# Side-chain swaps in a minibinder against a laminin G-like domain

The target is a laminin G-like domain from the laminin alpha subunit of Drosophila melanogaster.

Target sequence: VTGLRFKGNGYVQLNATSNLKSRSSIQFSFKADKDTSNGLLFFYGRDKHYMSIEMIDGAIFFNISLGEGGGVQSGSQDRYNDNQWHKVQAERENRNGLLKVDDIVISRTNAPLEADLELPKLRRLYFGGHPRRLNTSISLQPNFDGCIDNVVINQGVVDLTEYVTGGGVEEGC

Starting minibinder, 76 residues: MKEIKLEDLIKEVESSGKEAKIYPAKKDGKDVLLVVVYESEDRVKVYIYQKVSDDLYRLVEIMRMSRKHLEEQYGI

All structures here are computed, so every effect on binding is a prediction rather than a measurement. Target residues are labeled as such, and all others belong to the binder.

The starting design lays strand 5 along a target strand, with backbone hydrogen bonds from I62 to target G75 and from R64 to target Q73. E61 hydrogen-bonds to target S107, while M63 rests on target S74 and T109. From helix 2, H69 and Q73 hydrogen-bond to target N110, and E72 forms a salt bridge with target R95. K27 and D28 meet target R108.

Each variant is built on the incumbent, the best design so far, and compared with it.

## Variant 1: M1→H/K27→P/L59→V/M65→S

K27 hydrogen-bonds to the backbone of target R108, and L59 leans on target Q77. M1 grazes target D78, and M65 grazes target G71 and V72.

Following these swaps, the complex is predicted to show greatly impaired binding. No reliable placement emerges. Proline may distort strand 2, and serine removes nonpolar surface from strand 5, but the four effects cannot be separated.

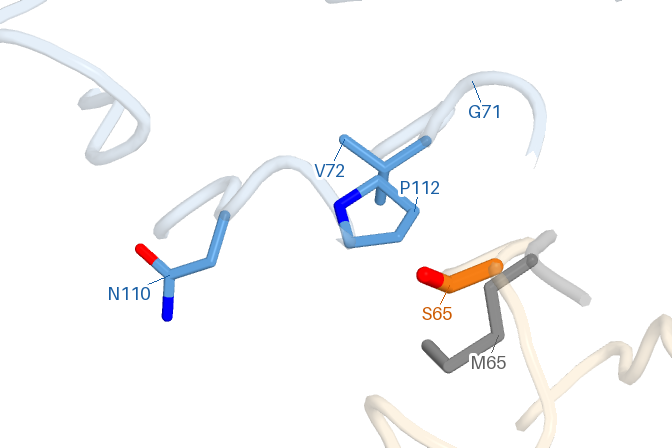
M65→S near target G71, V72, N110 and P112, with the old side chain gray, the new one orange and target residues blue. Throughout, dashed lines are the polar contacts of just the one model drawn; the discussion ignores those that don't recur across predictions.

## Variant 2: K27→E/D28→Y

Both old residues engage target R108, K27 by a hydrogen bond to its backbone and D28 by packing.

The variant's predicted grip is looser than before. Y28 still lies against the arginine, but E27 makes no lasting contact, and Q73 loses its bond to target N110. Glutamate cannot replace lysine as a donor to a backbone carbonyl, which may explain part of the loss.

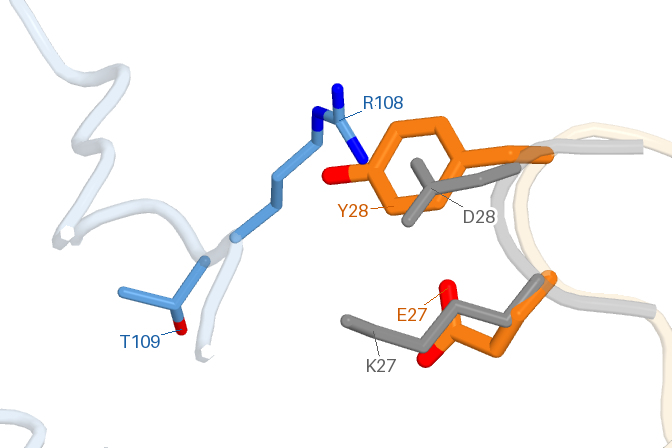
D28→Y and K27→E beside target R108 and T109.

## Variant 3: K27→E/E61→A/R64→N/E72→K

All four old residues make polar contacts: K27 with the backbone of target R108, E61 with target S107, R64 with target Q73, and E72 with target R95.

This set is predicted to underperform the incumbent. The binder sits differently, with N64 pairing to target G71 instead of target Q73. E27 loses contact, A61 only skims the surface, and K72 brushes target E114. Removing several polar anchors together probably lets the strand slip.

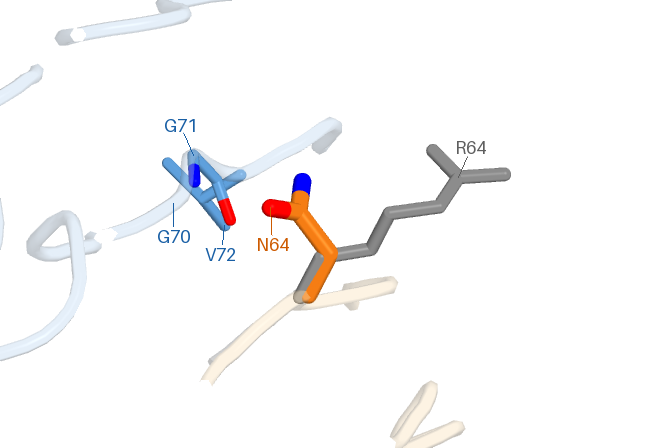
R64→N near target G70, G71 and V72, with the old binder laid onto the new pose.

## Variant 4: E61→L/H69→I

E61 bonds to target S107. H69 bonds to both the backbone and side chain of target N110, and nestles against target V72, A111 and P112.

After these swaps, modeled binding is much weaker, and the binder finds no dependable pose. Neither new side chain can hydrogen-bond, so greasy groups seem poor substitutes at one or both sites.

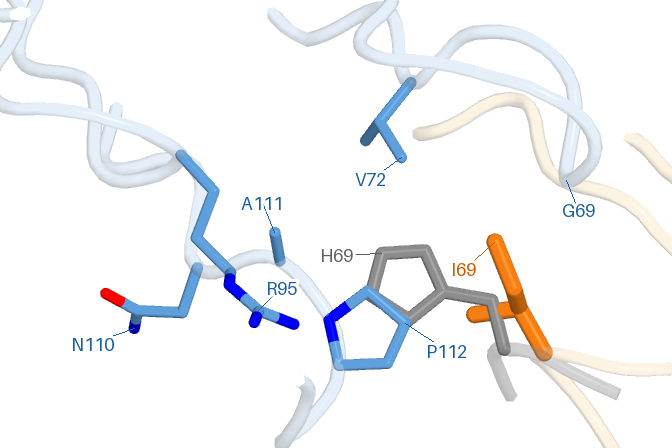
H69→I among target V72, R95, N110, A111 and P112.

## Variant 5: V60→I/E61→D

V60 lightly touches target G75, S76 and I106, next to E61 and its bond with target S107.

The computed grip is far looser, again without a trustworthy pose. Aspartate keeps the charge but is one methylene shorter, so reach may matter, although the bulkier I60 could also contribute.

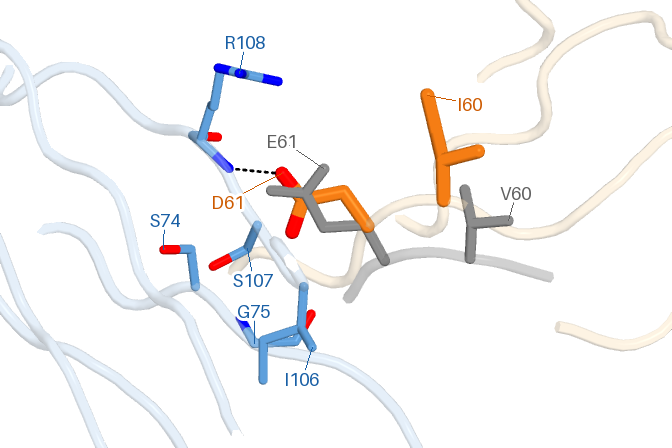
E61→D and V60→I near target S74, G75, I106, S107 and R108.

## Variant 6: M1→G/K26→E/E41→K/Y47→N

M1 grazes target D78. The other three make no persistent target contact.

This set is predicted to outperform the incumbent, and all four swaps carry forward. The new residues add no direct contacts. Elsewhere, E61 gains a hydrogen bond to the backbone of target R108, while H69 stops packing against target V72 and A111. The binder may be seated slightly differently, but no single swap can take the credit.

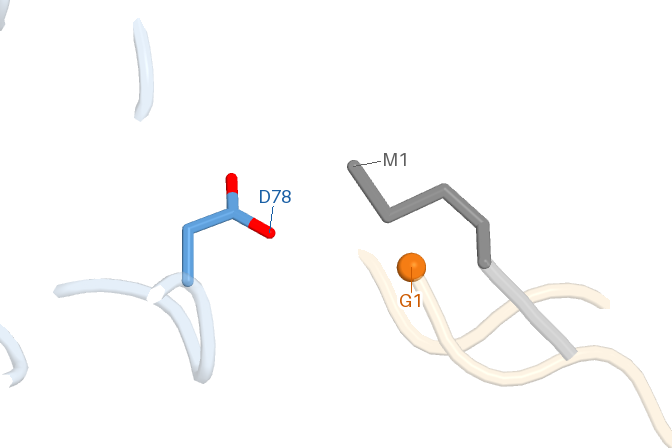
M1→G beside target D78.

## Variant 7: R43→E/I62→T/S66→D/E72→Y

In the new incumbent, R43 hydrogen-bonds to the backbone of target G71. I62 pairs with target G75 and packs against target F61 and Q77. S66 skims target G69, and E72 now only brushes target P112.

With these swaps, the complex is expected to bind far less well. E43 loses its contact, and M63 leaves target T109. T62 keeps the backbone pairing, still touches target F61, and hydrogen-bonds to target Q77. D66 and Y72 make only glancing contacts. Losing the arginine donor and putting a more polar group against the aromatic ring are both plausible costs.

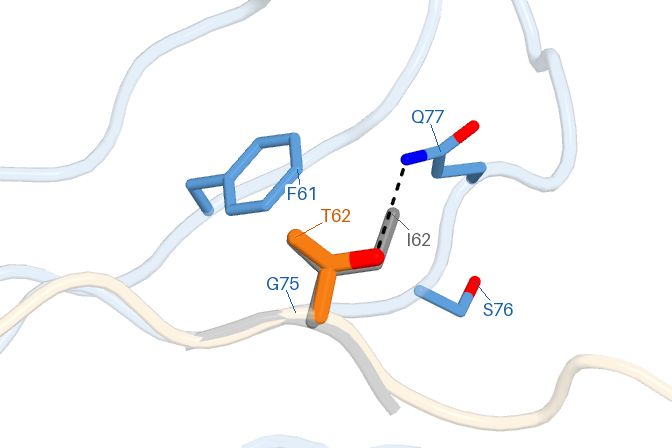
I62→T among target F61, G75, S76 and Q77.

## Variant 8: R43→L/E61→D

R43 bonds to the backbone of target G71, and E61 to target S107 and the backbone of target R108.

The predicted grip is much looser than before. L43 settles on target I138, D61 still touches target S107, and I62 picks up target S76, but the hydrogen bonds at both swapped positions disappear. The added packing apparently cannot replace them.

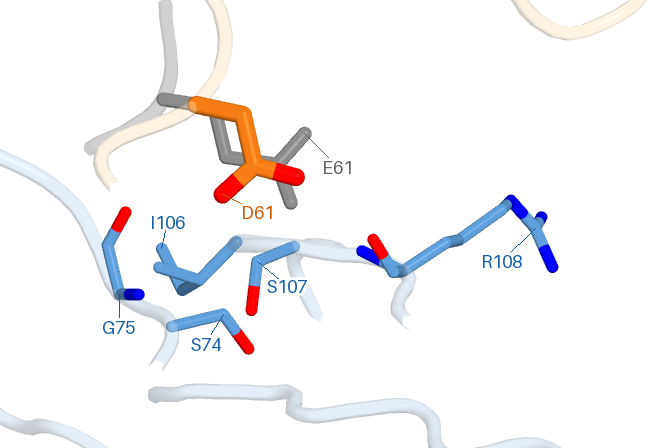
E61→D near target S74, G75, I106, S107 and R108.

## Variant 9: I48→V/I76→V

Neither I48, on strand 4, nor the terminal I76 has a steady contact with the target.

The pair ranks above the incumbent in predicted binding and carries forward. Both valines also stay off the interface, and M63 loses its packing against target T109. The contacts do not explain the gain.

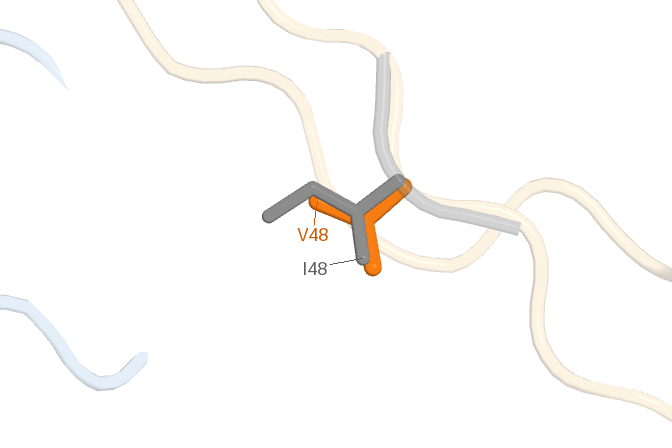
I48→V, with no target residue close enough to draw.

## Variant 10: E19→K/H69→Y

E19 lies in a loop, out of contact. H69 bonds to the backbone and side chain of target N110 and packs against it and target P112.

Following these swaps, the modeled complex shows impaired binding. K19 stays out of contact. Y69 adds packing on target V72 and A111 and a bond to target R95, but keeps only the backbone bond to target N110. Q73 also loses its bond to that asparagine, and M65 comes off target V72. The larger ring may be displacing its neighbors.

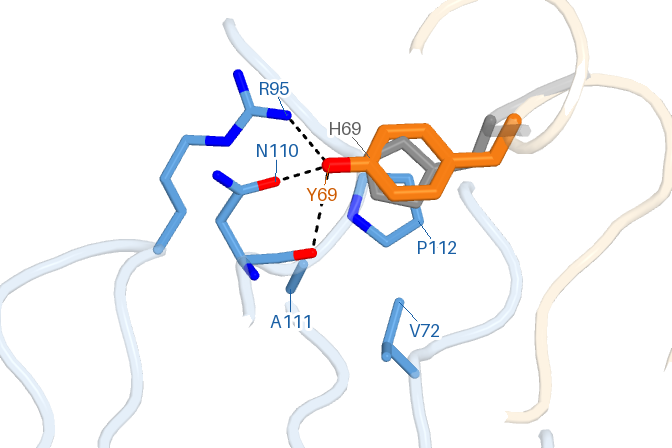
H69→Y among target V72, R95, N110, A111 and P112.

## Variant 11: E61→K/H69→F

E61 bonds to target S107 and R108, and H69 to target N110.

The grip is computed to be far looser. K61 keeps a bond to the backbone of target R108 but loses the one to target S107. F69 packs broadly without hydrogen bonding. R64 gains packing on target Q73, but K27 and D28 release target R108, and M65 leaves target V72. Lost polar bonds, and perhaps a positive charge near the target arginine, are likely costs.

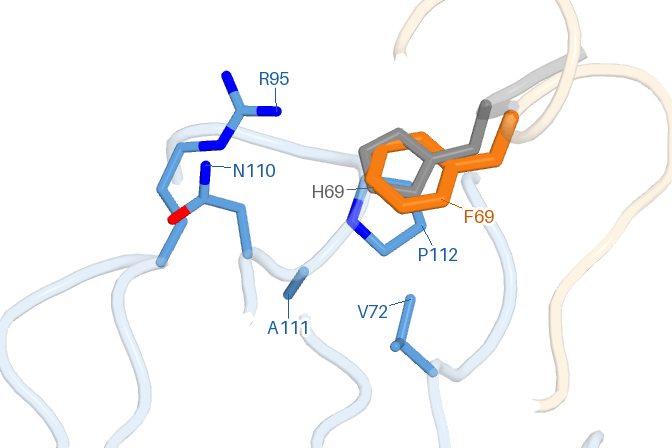
H69→F among target V72, R95, N110, A111 and P112.

## Variant 12: R43→S/R64→Q

R43 bonds to the backbone of target G71. R64 holds target Q73 through both backbone pairing and a further hydrogen bond.

This set falls below the incumbent in predicted binding. S43 makes no lasting contact, and Q64 keeps only the backbone pairing, although M63 gains packing on target S74. Arginine's long reach probably helps at one or both positions.

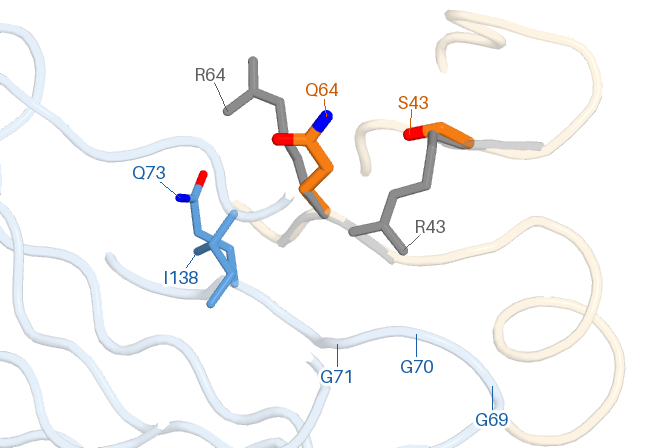
R64→Q and R43→S near target G69, G70, G71, Q73 and I138.

## Variant 13: R43→H/E61→D/S66→D/H69→D

R43 bonds to target G71, E61 to target S107 and R108, and H69 to target N110. S66 just reaches target G69.

After these swaps, predicted binding is severely impaired, with no credible pose. Shortening three hydrogen-bonding side chains at once probably leaves too little to position the binder.

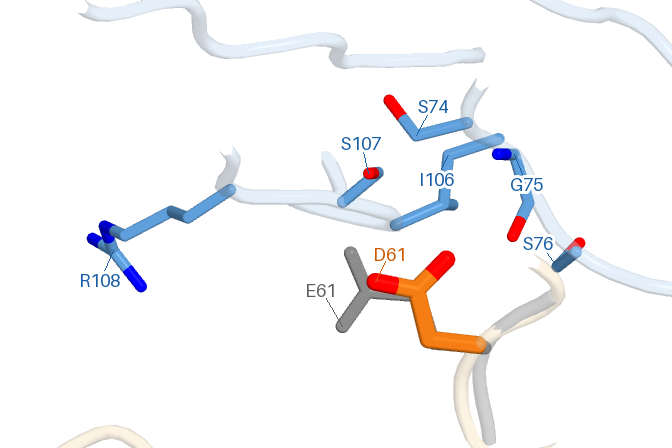
E61→D near target S74, G75, S76, I106, S107 and R108, with the variant laid onto the earlier design's pose.

## Variant 14: K2→E/L59→A

K2 has no regular target partner, and L59 rests on target Q77.

The expected grip is about the same as before, so the incumbent stays. E2 and A59 both lightly touch target Q77. The leucine's packing appears dispensable, unless E2 compensates for it.

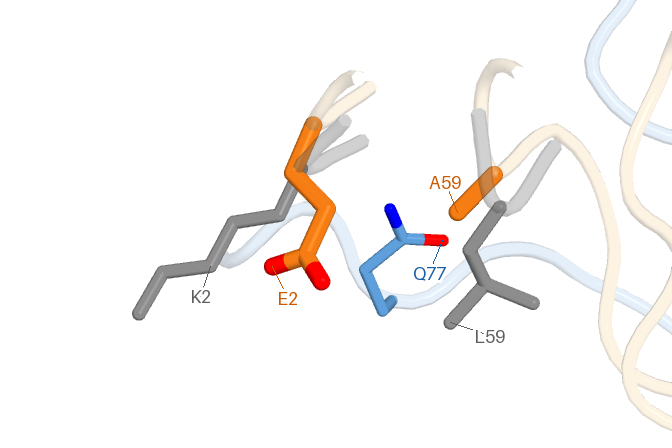
L59→A and K2→E beside target Q77.

## Variant 15: V60→R/L70→A

V60 skims target G75, S76 and I106. L70, on helix 2, makes no steady target contact.

This set is predicted to outperform the incumbent, and both swaps are kept. R60 skims the same residues, A70 stays out of contact, and M63 gains packing on target S74. A small adjustment of strand 5 is possible, but variant 12 gains the same contact, so it is not a sufficient explanation.

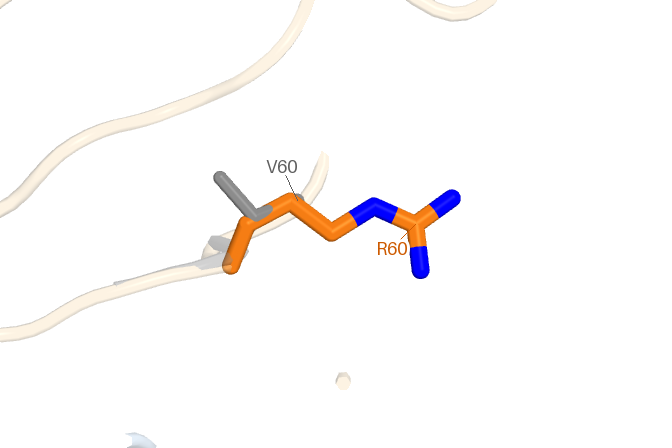
V60→R, with no target residue close enough to draw.

## What the predictions favor

Variant 15 is the best design overall, with a confidently modeled interface and far better predicted binding than the start. It carries M1→G/K26→E/E41→K/Y47→N/I48→V/V60→R/L70→A/I76→V.

Final sequence: GKEIKLEDLIKEVESSGKEAKIYPAEKDGKDVLLVVVYESKDRVKVNVYQKVSDDLYRLREIMRMSRKHAEEQYGV

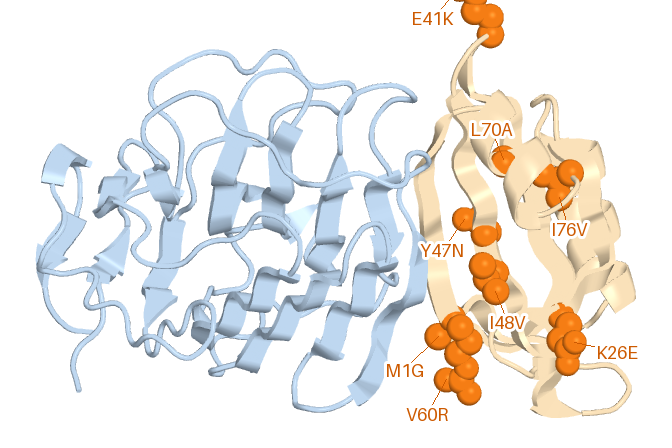
The final complex, with the target pale blue, the binder pale orange and side chains that differ from the start as orange spheres.

Every retained swap lies at the margin of the interface or away from it. Because swaps always come in groups, the preferences for individual positions are inferences.

The predictions favor a strand whose backbone pairs with target Q73 and G75, through positions 64 and 62. Nonpolar side chains accompany it: I62 on target F61, M63 on target S74 and M65 on target V72. Position 59 appears to tolerate a smaller residue.

Around that strand, the models favor hydrogen-bonding side chains of the right length. Glutamate at 61 reaches target S107 and the backbone of target R108. Histidine at 69 and glutamine at 73 hold target N110. Long, positively charged donors suit the remaining sites: K27 for the backbone of target R108, R43 for the backbone of target G71, and R64 for target Q73.

Every variant that replaces K27, R43, E61, R64 or H69 is predicted to bind less well. The models therefore argue against shortening these side chains, reversing their charge, or trading their hydrogen bonds for nonpolar bulk.